Scientist: The target is a ROK family protein from Lactobacillales, possibly a single domain of it: MGILVFDFGGSAVKYGCWDGKEIKGKGQFATPESWEEMKARLFQVYKKILVSFEVEGIGISSPGVVNNEKQVIEGISAIPYIHGFNIFRDLETLFQLPVTIENDANCAGMAEFYEGAARDYQDVAFVVAGN

The starting binder is a nanobody: QVQLQESGGGLVQAGGSLRLSCAASGNILVNPIVGWYRQAPGKEREFVAAIFSEDDTVYADSVKGRFTISRDNAKNTVYLQMNSLKPEDTAVYYCASIGRGYWGQGTQVTVSS

Modelled complex:
Amino acid sequence: MGILVFDFGGSAVKYGCWDGKEIKGKGQFATPESWEEMKARLFQVYKKILVSFEVEGIGISSPGVVNNEKQVIEGISAIPYIHGFNIFRDLETLFQLPVTIENDANCAGMAEFYEGAARDYQDVAFVVAGN
Amino acid sequence: QVQLQESGGGLVQAGGSLRLSCAASGNILVNPIVGWYRQAPGKEREFVAAIFSEDDTVYADSVKGRFTISRDNAKNTVYLQMNSLKPEDTAVYYCASIGRGYWGQGTQVTVSS
Repeated sequence: MGILVFDFGGSAVKYGCWDGKEIKGKGQFATPESWEEMKARLFQVYKKILVSFEVEGIGISSPGVVNNEKQVIEGISAIPYIHGFNIFRDLETLFQLPVTIENDANCAGMAEFYEGAARDYQDVAFVVAGN
Repeated sequence: QVQLQESGGGLVQAGGSLRLSCAASGNILVNPIVGWYRQAPGKEREFVAAIFSEDDTVYADSVKGRFTISRDNAKNTVYLQMNSLKPEDTAVYYCASIGRGYWGQGTQVTVSS
């Protein structure tokens, strides 16, 4: 039962897979200069993680102002190409998994972010399993 | 909802080949991510291969170069071509829609030495 989590930073994107107990498969890559390259790099990580972990959801910690109702990251940040479009839809199309995006100001660190993302996916997983 | 059915399992001698099929039906996504997993008696289920698009595939290290995953979109079927089979490939093989929780019933592959 794994949540693959990415922490979007201006210089690096950090990642790891939360299995309900600990974070595994940690790594990072330099933040790309375009959204299409970012998507390609995110997916490369996902493919590597799948070999070792069953992934049921994607968690993103992002700069900017996350608007869940409009499914957009508003504002301006060190990563200019993540703003002003339906980023949730793009990522859900890419991964074919539920995607949760949180403002990085709501996360004290990587461990706290992983636990928050796991709580969100537990609610989604419960609803999916109950249907 | 999606229904998955495996076929093509059986008994084969070491060094032989089998082709497994995973037929999908129901409310099918245009390009679902489909994977193969296997489970030997008394062991945990392990990943074998996945196909994300026609040219975008991933394999477990233990099967690279021997197994090939492919898709026939016209038939909504994913295949696992298994060559150079070894006794340690003996397991029940499952296809799955990755991350969506839909699993087939499994097909037994037995490789004799």

Where do they meet?

Colleague: Along target helix residues F43, K47, L50 and V51, and nearby loop residues E54 and Q96. Numbering each chain sequentially, the binder's D56 forms a salt bridge with target K47, and its R45 forms another with E54. Binder F52, V58, F47 and I98 lie against the helix, I33 against Q96, and Y37 against E54. All structures here are models, and computation alone decides whether a change helps, harms or maintains binding.

Scientist: What does D56->N/V58->S do in CDR2?

Colleague: It underperforms badly in silico, with no reliable pose. Both original residues contact target K47. Asparagine removes the charge that pairs with the lysine, and serine offers less nonpolar surface, so either loss could matter.

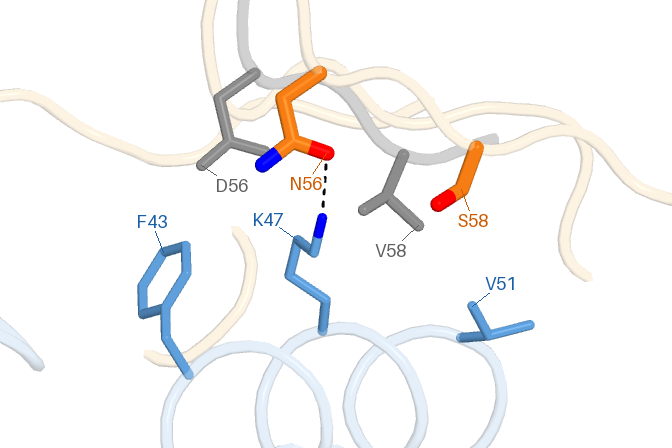
D56->N/V58->S near target F43, K47 and V51, with old side chains gray, new ones orange and target residues blue. Only one of the repeated predictions is pictured each time, with dashes for its possible hydrogen bonds; only those that persist from model to model count as bonds in the text.

Scientist: And G99->P in CDR3?

Colleague: That mutant underperforms in silico. Glycine only grazes target V55 and L97, while proline packs against Q96 and L97. The added contact doesn't explain the loss, though proline may restrict a backbone that needs glycine's freedom.

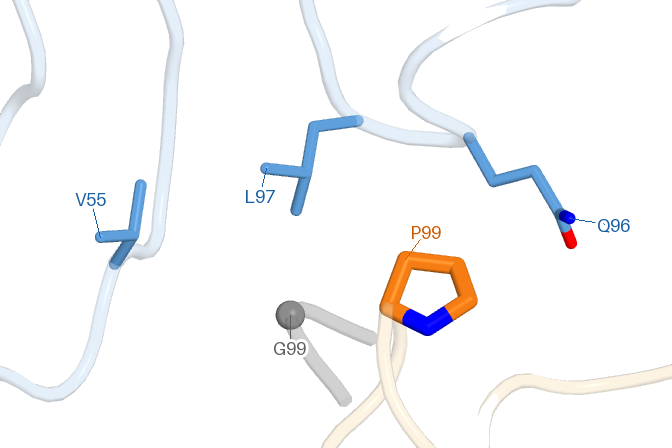
G99->P beside target V55, Q96 and L97.

Scientist: What about D56->F?

Colleague: It underperforms by a wide margin in silico, and its placement is uncertain. Phenylalanine cannot replace the salt bridge to target K47. As this change comes alone, it suggests the site favors a small, acidic side chain.

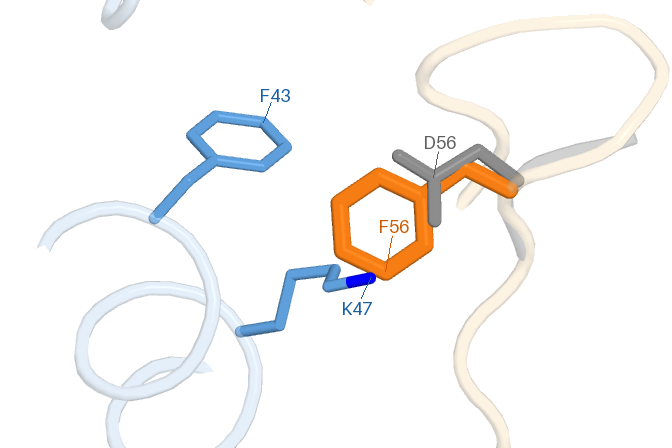
D56->F laid onto the earlier design's pose, near target F43 and K47.

Scientist: How does F52->L/Y59->L fare, both in CDR2?

Colleague: In silico it underperforms, without a trustworthy pose. Binder F52 rests on target F43, K47 and L50, whereas Y59 just brushes V51. Losing the broad ring at 52 seems the likelier cause, but the two changes aren't separated.

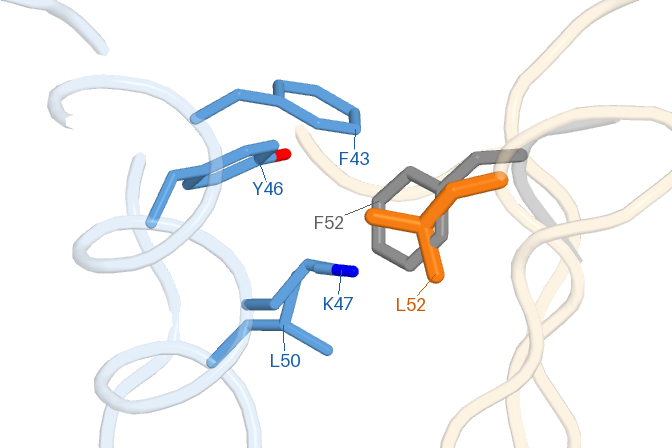
F52->L among target F43, Y46, K47 and L50.

Scientist: What happens with L29->Q in CDR1?

Colleague: It performs about level in silico. Neither side chain keeps in contact with the target, which probably explains why a polar replacement is tolerated. The starting sequence remains the working design.

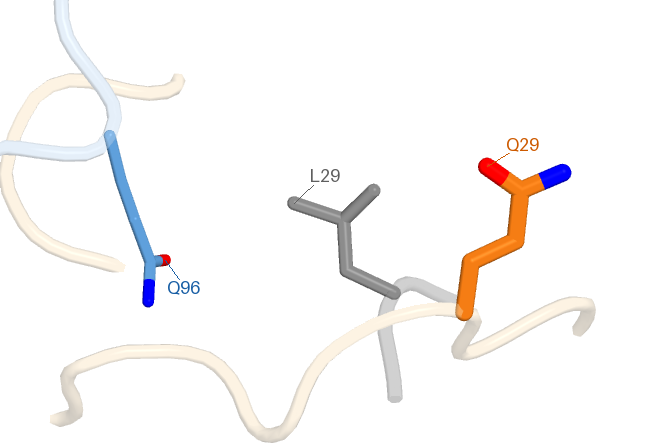
L29->Q shown with target Q96.

Scientist: And I98->D/R100->L in CDR3?

Colleague: The pair underperforms heavily in silico and cannot be placed with confidence. Binder I98 packs against target L50, and R100 skims Q96. A short carboxylate may suit that hydrophobic surface poorly, but the loop also loses a positive charge, and this mutant can't distinguish the effects.

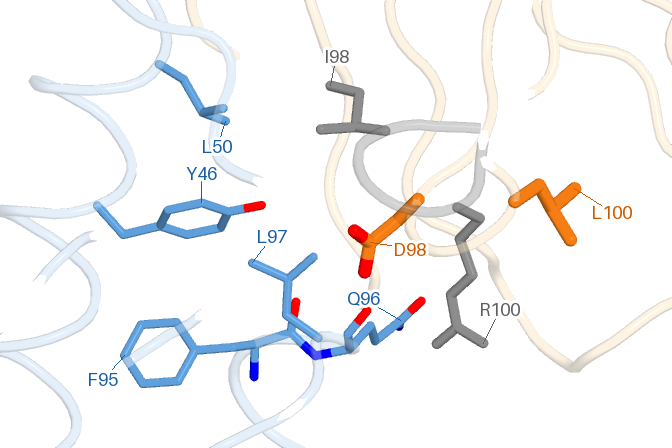
I98->D/R100->L laid onto the earlier design's pose, near target Y46, L50, F95, Q96 and L97.

Scientist: What about I33->L in CDR1?

Colleague: It roughly ties in silico and isn't kept. Isoleucine sits against target Q96, while leucine lightly touches F43, Y46, F95 and Q96. These similarly sized hydrophobic residues seem interchangeable here.

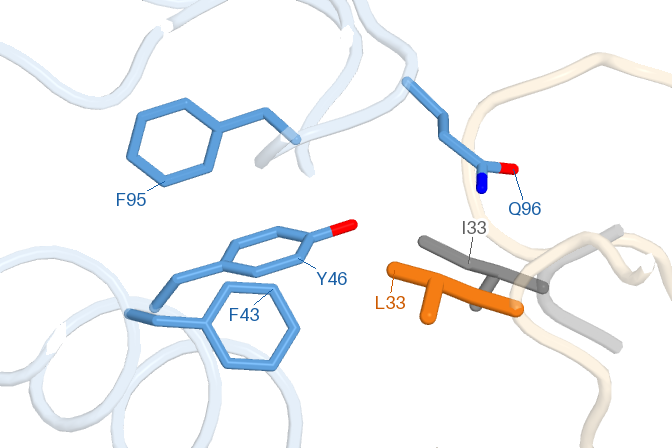
I33->L near target F43, Y46, F95 and Q96.

Scientist: What does V58->G do?

Colleague: This mutant underperforms sharply in silico, with no dependable pose. Glycine removes the side chain lying against target K47 and loosens the backbone. Lysine has a nonpolar stem beneath its charged tip, and valine plausibly helps by covering it.

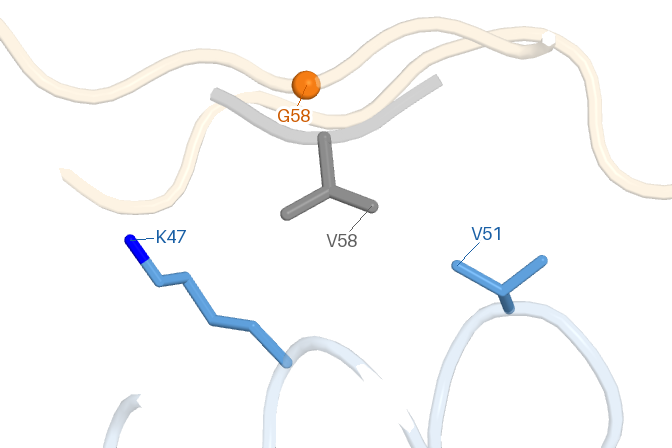
V58->G beside target K47 and V51.

Scientist: And V58->Y/Y59->F?

Colleague: In silico it greatly underperforms, and the docking is unresolved. Tyrosine may be too bulky for valine's place against target K47. Binder Y59, which hardly reaches target V51, also loses its hydroxyl, so crowding is only one possibility.

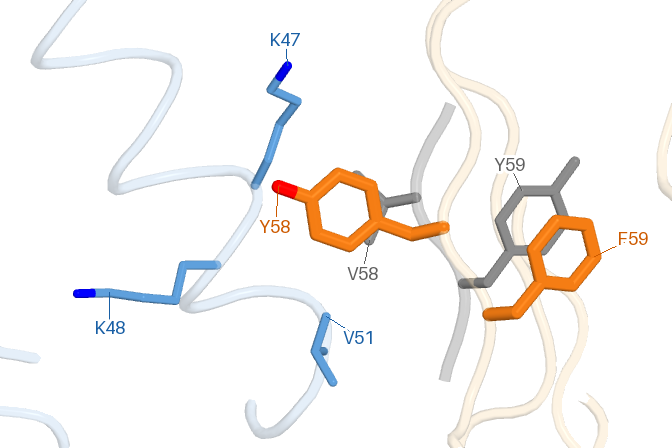
V58->Y/Y59->F near target K47, K48 and V51.

Scientist: How about N31->E/I98->R, in CDR1 and CDR3?

Colleague: It outperforms in silico and becomes the working design. Binder residue 31 goes from grazing target Q96 to hydrogen bonding with it through the backbone. Residue 98 gives up its packing on target L50 and lightly meets Q96 and L97. The new bond may help, but neither change can be credited alone.

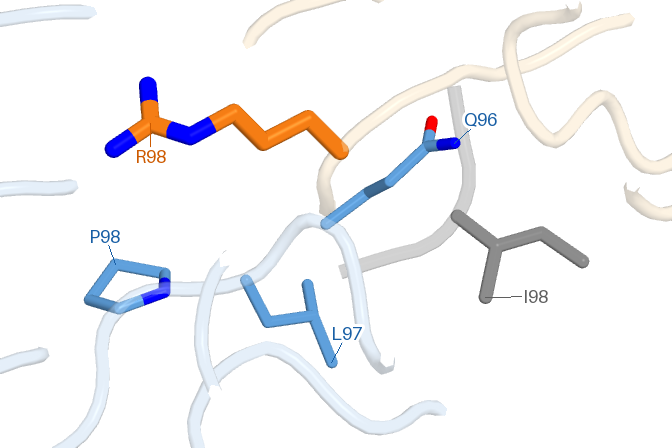
I98->R near target Q96, L97 and P98, with the old binder laid onto the new pose.

Scientist: On that background, what does R100->L do?

Colleague: The mutant outperforms the working design in silico and replaces it. Arginine makes only glancing contact with target E56, whereas leucine packs along E54, V55 and E56, probably against the valine and the glutamates' nonpolar stems. The pose shifts too. Binder E31 and I33 lose their backbone hydrogen bonds to target Q96, and I33 its packing there, while P32 settles against Q96. Binder R98 now lies on target Y46 and hydrogen bonds to the backbone of F95. This points to aspartate as the problem in I98->D/R100->L, although the backgrounds differ.

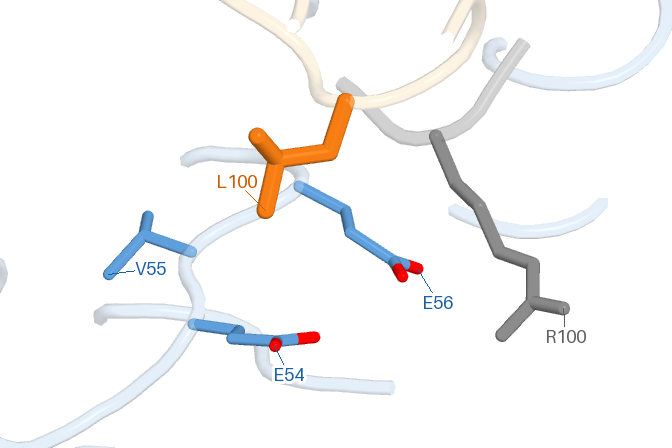
R100->L beside target E54, V55 and E56.

Scientist: What about E31->F/V34->W in CDR1?

Colleague: It underperforms severely in silico. In the working design, binder E31 packs on target V128, and V34 brushes Y46 and L50. Neither new ring finds a lasting contact. Binder R98 gains a hydrogen bond to target Y46, but D56 loses its packing on target K47, and L100 on E54 and V55. The added bulk may unsettle the neighboring loops.

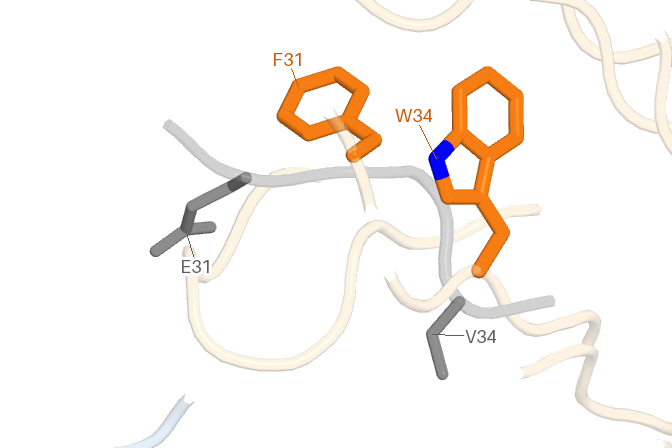
E31->F/V34->W, with the old binder laid onto the new pose and no target residue close enough to draw.

Scientist: And V58->F/G99->E?

Colleague: That one underperforms markedly in silico, yielding no convincing pose. A ring again replaces the valine against target K47. Binder G99 lies near target V55, E56, Q96, L97 and Y121, where glutamate could be cramped or repelled by E56. Either change could be responsible.

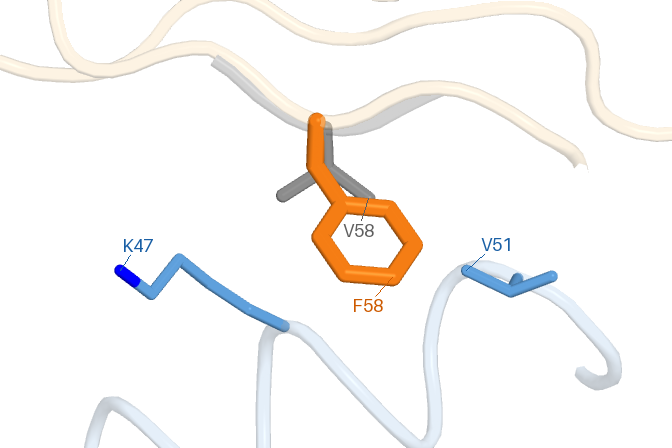
V58->F laid onto the earlier design's pose, near target K47 and V51.

Scientist: How does A50->L/F52->L do in CDR2?

Colleague: In silico it underperforms by a long way, and its position is unclear. Binder A50 only just reaches target L50, and F52 covers target F43, Y46 and K47. Enlarging one residue evidently doesn't make up for shrinking the other, and may add crowding.

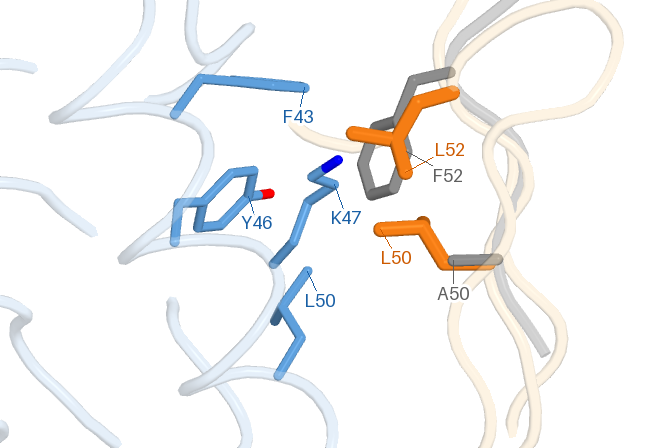
A50->L/F52->L near target F43, Y46, K47 and L50.

Scientist: What about P32->A in CDR1?

Colleague: It underperforms in silico. Proline packs against target Q96, which alanine scarcely touches, and the pose moves. Binder E31 and I33 regain their backbone bonds to Q96, and I33 meets target F43. However, D56 loses its packing on target K47, and R98 loses both its packing on Y46 and its bond to F95. Proline may hold the loop in a shape that supports those contacts.

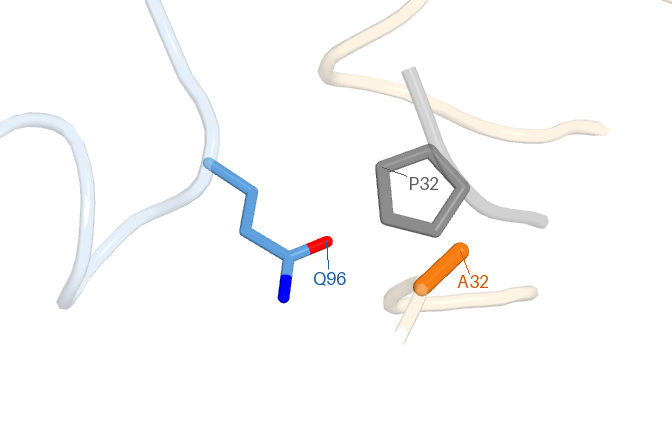
P32->A beside target Q96.

Scientist: Which design is best overall?

Colleague: The one carrying N31->E/I98->R/R100->L. It far outperforms the start in silico, though its predicted interface is only moderately certain: QVQLQESGGGLVQAGGSLRLSCAASGNILVEPIVGWYRQAPGKEREFVAAIFSEDDTVYADSVKGRFTISRDNAKNTVYLQMNSLKPEDTAVYYCASRGLGYWGQGTQVTVSS

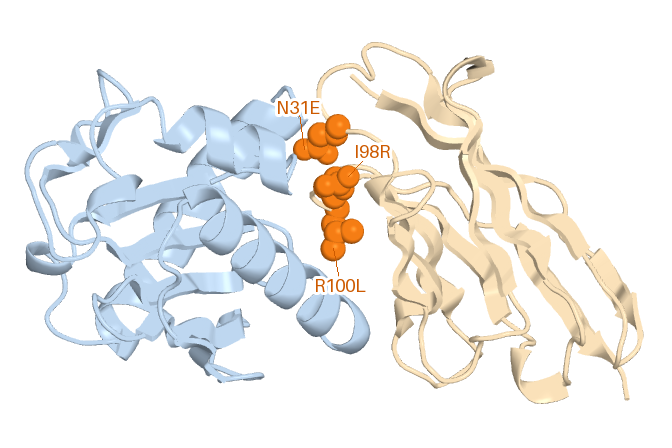
The final complex, with the target pale blue, the binder pale orange and side chains that differ from the start as orange spheres.

Scientist: So what does this target want from a binder?

Colleague: Against the helix, the predictions favor acidic D56 paired with target K47 and compact, hydrophobic V58 alongside. They also appear to favor an aromatic F52 over target F43, Y46 and K47, although it never changes alone. In the framework, binder F47 covers target L50 and V51, and R45 pairs with E54, both untested.

Against the target's loops, they favor hydrophobic L100 along E54, V55 and E56, and rigid P32 on Q96. Long, hydrogen-bonding R98 reaches target Y46, F95, Q96 and L97, and E31 meets V128, with their benefit seen only as a pair. Binder Y102 adds packing on target A129.

The predictions argue against losing the acid at binder position 56, stripping the side chain from 58, or putting proline at 99. From paired changes, they also caution against rings at 58, leucine at 52, aspartate at 98, glutamate at 99, and large aromatics at 31 and 34 together.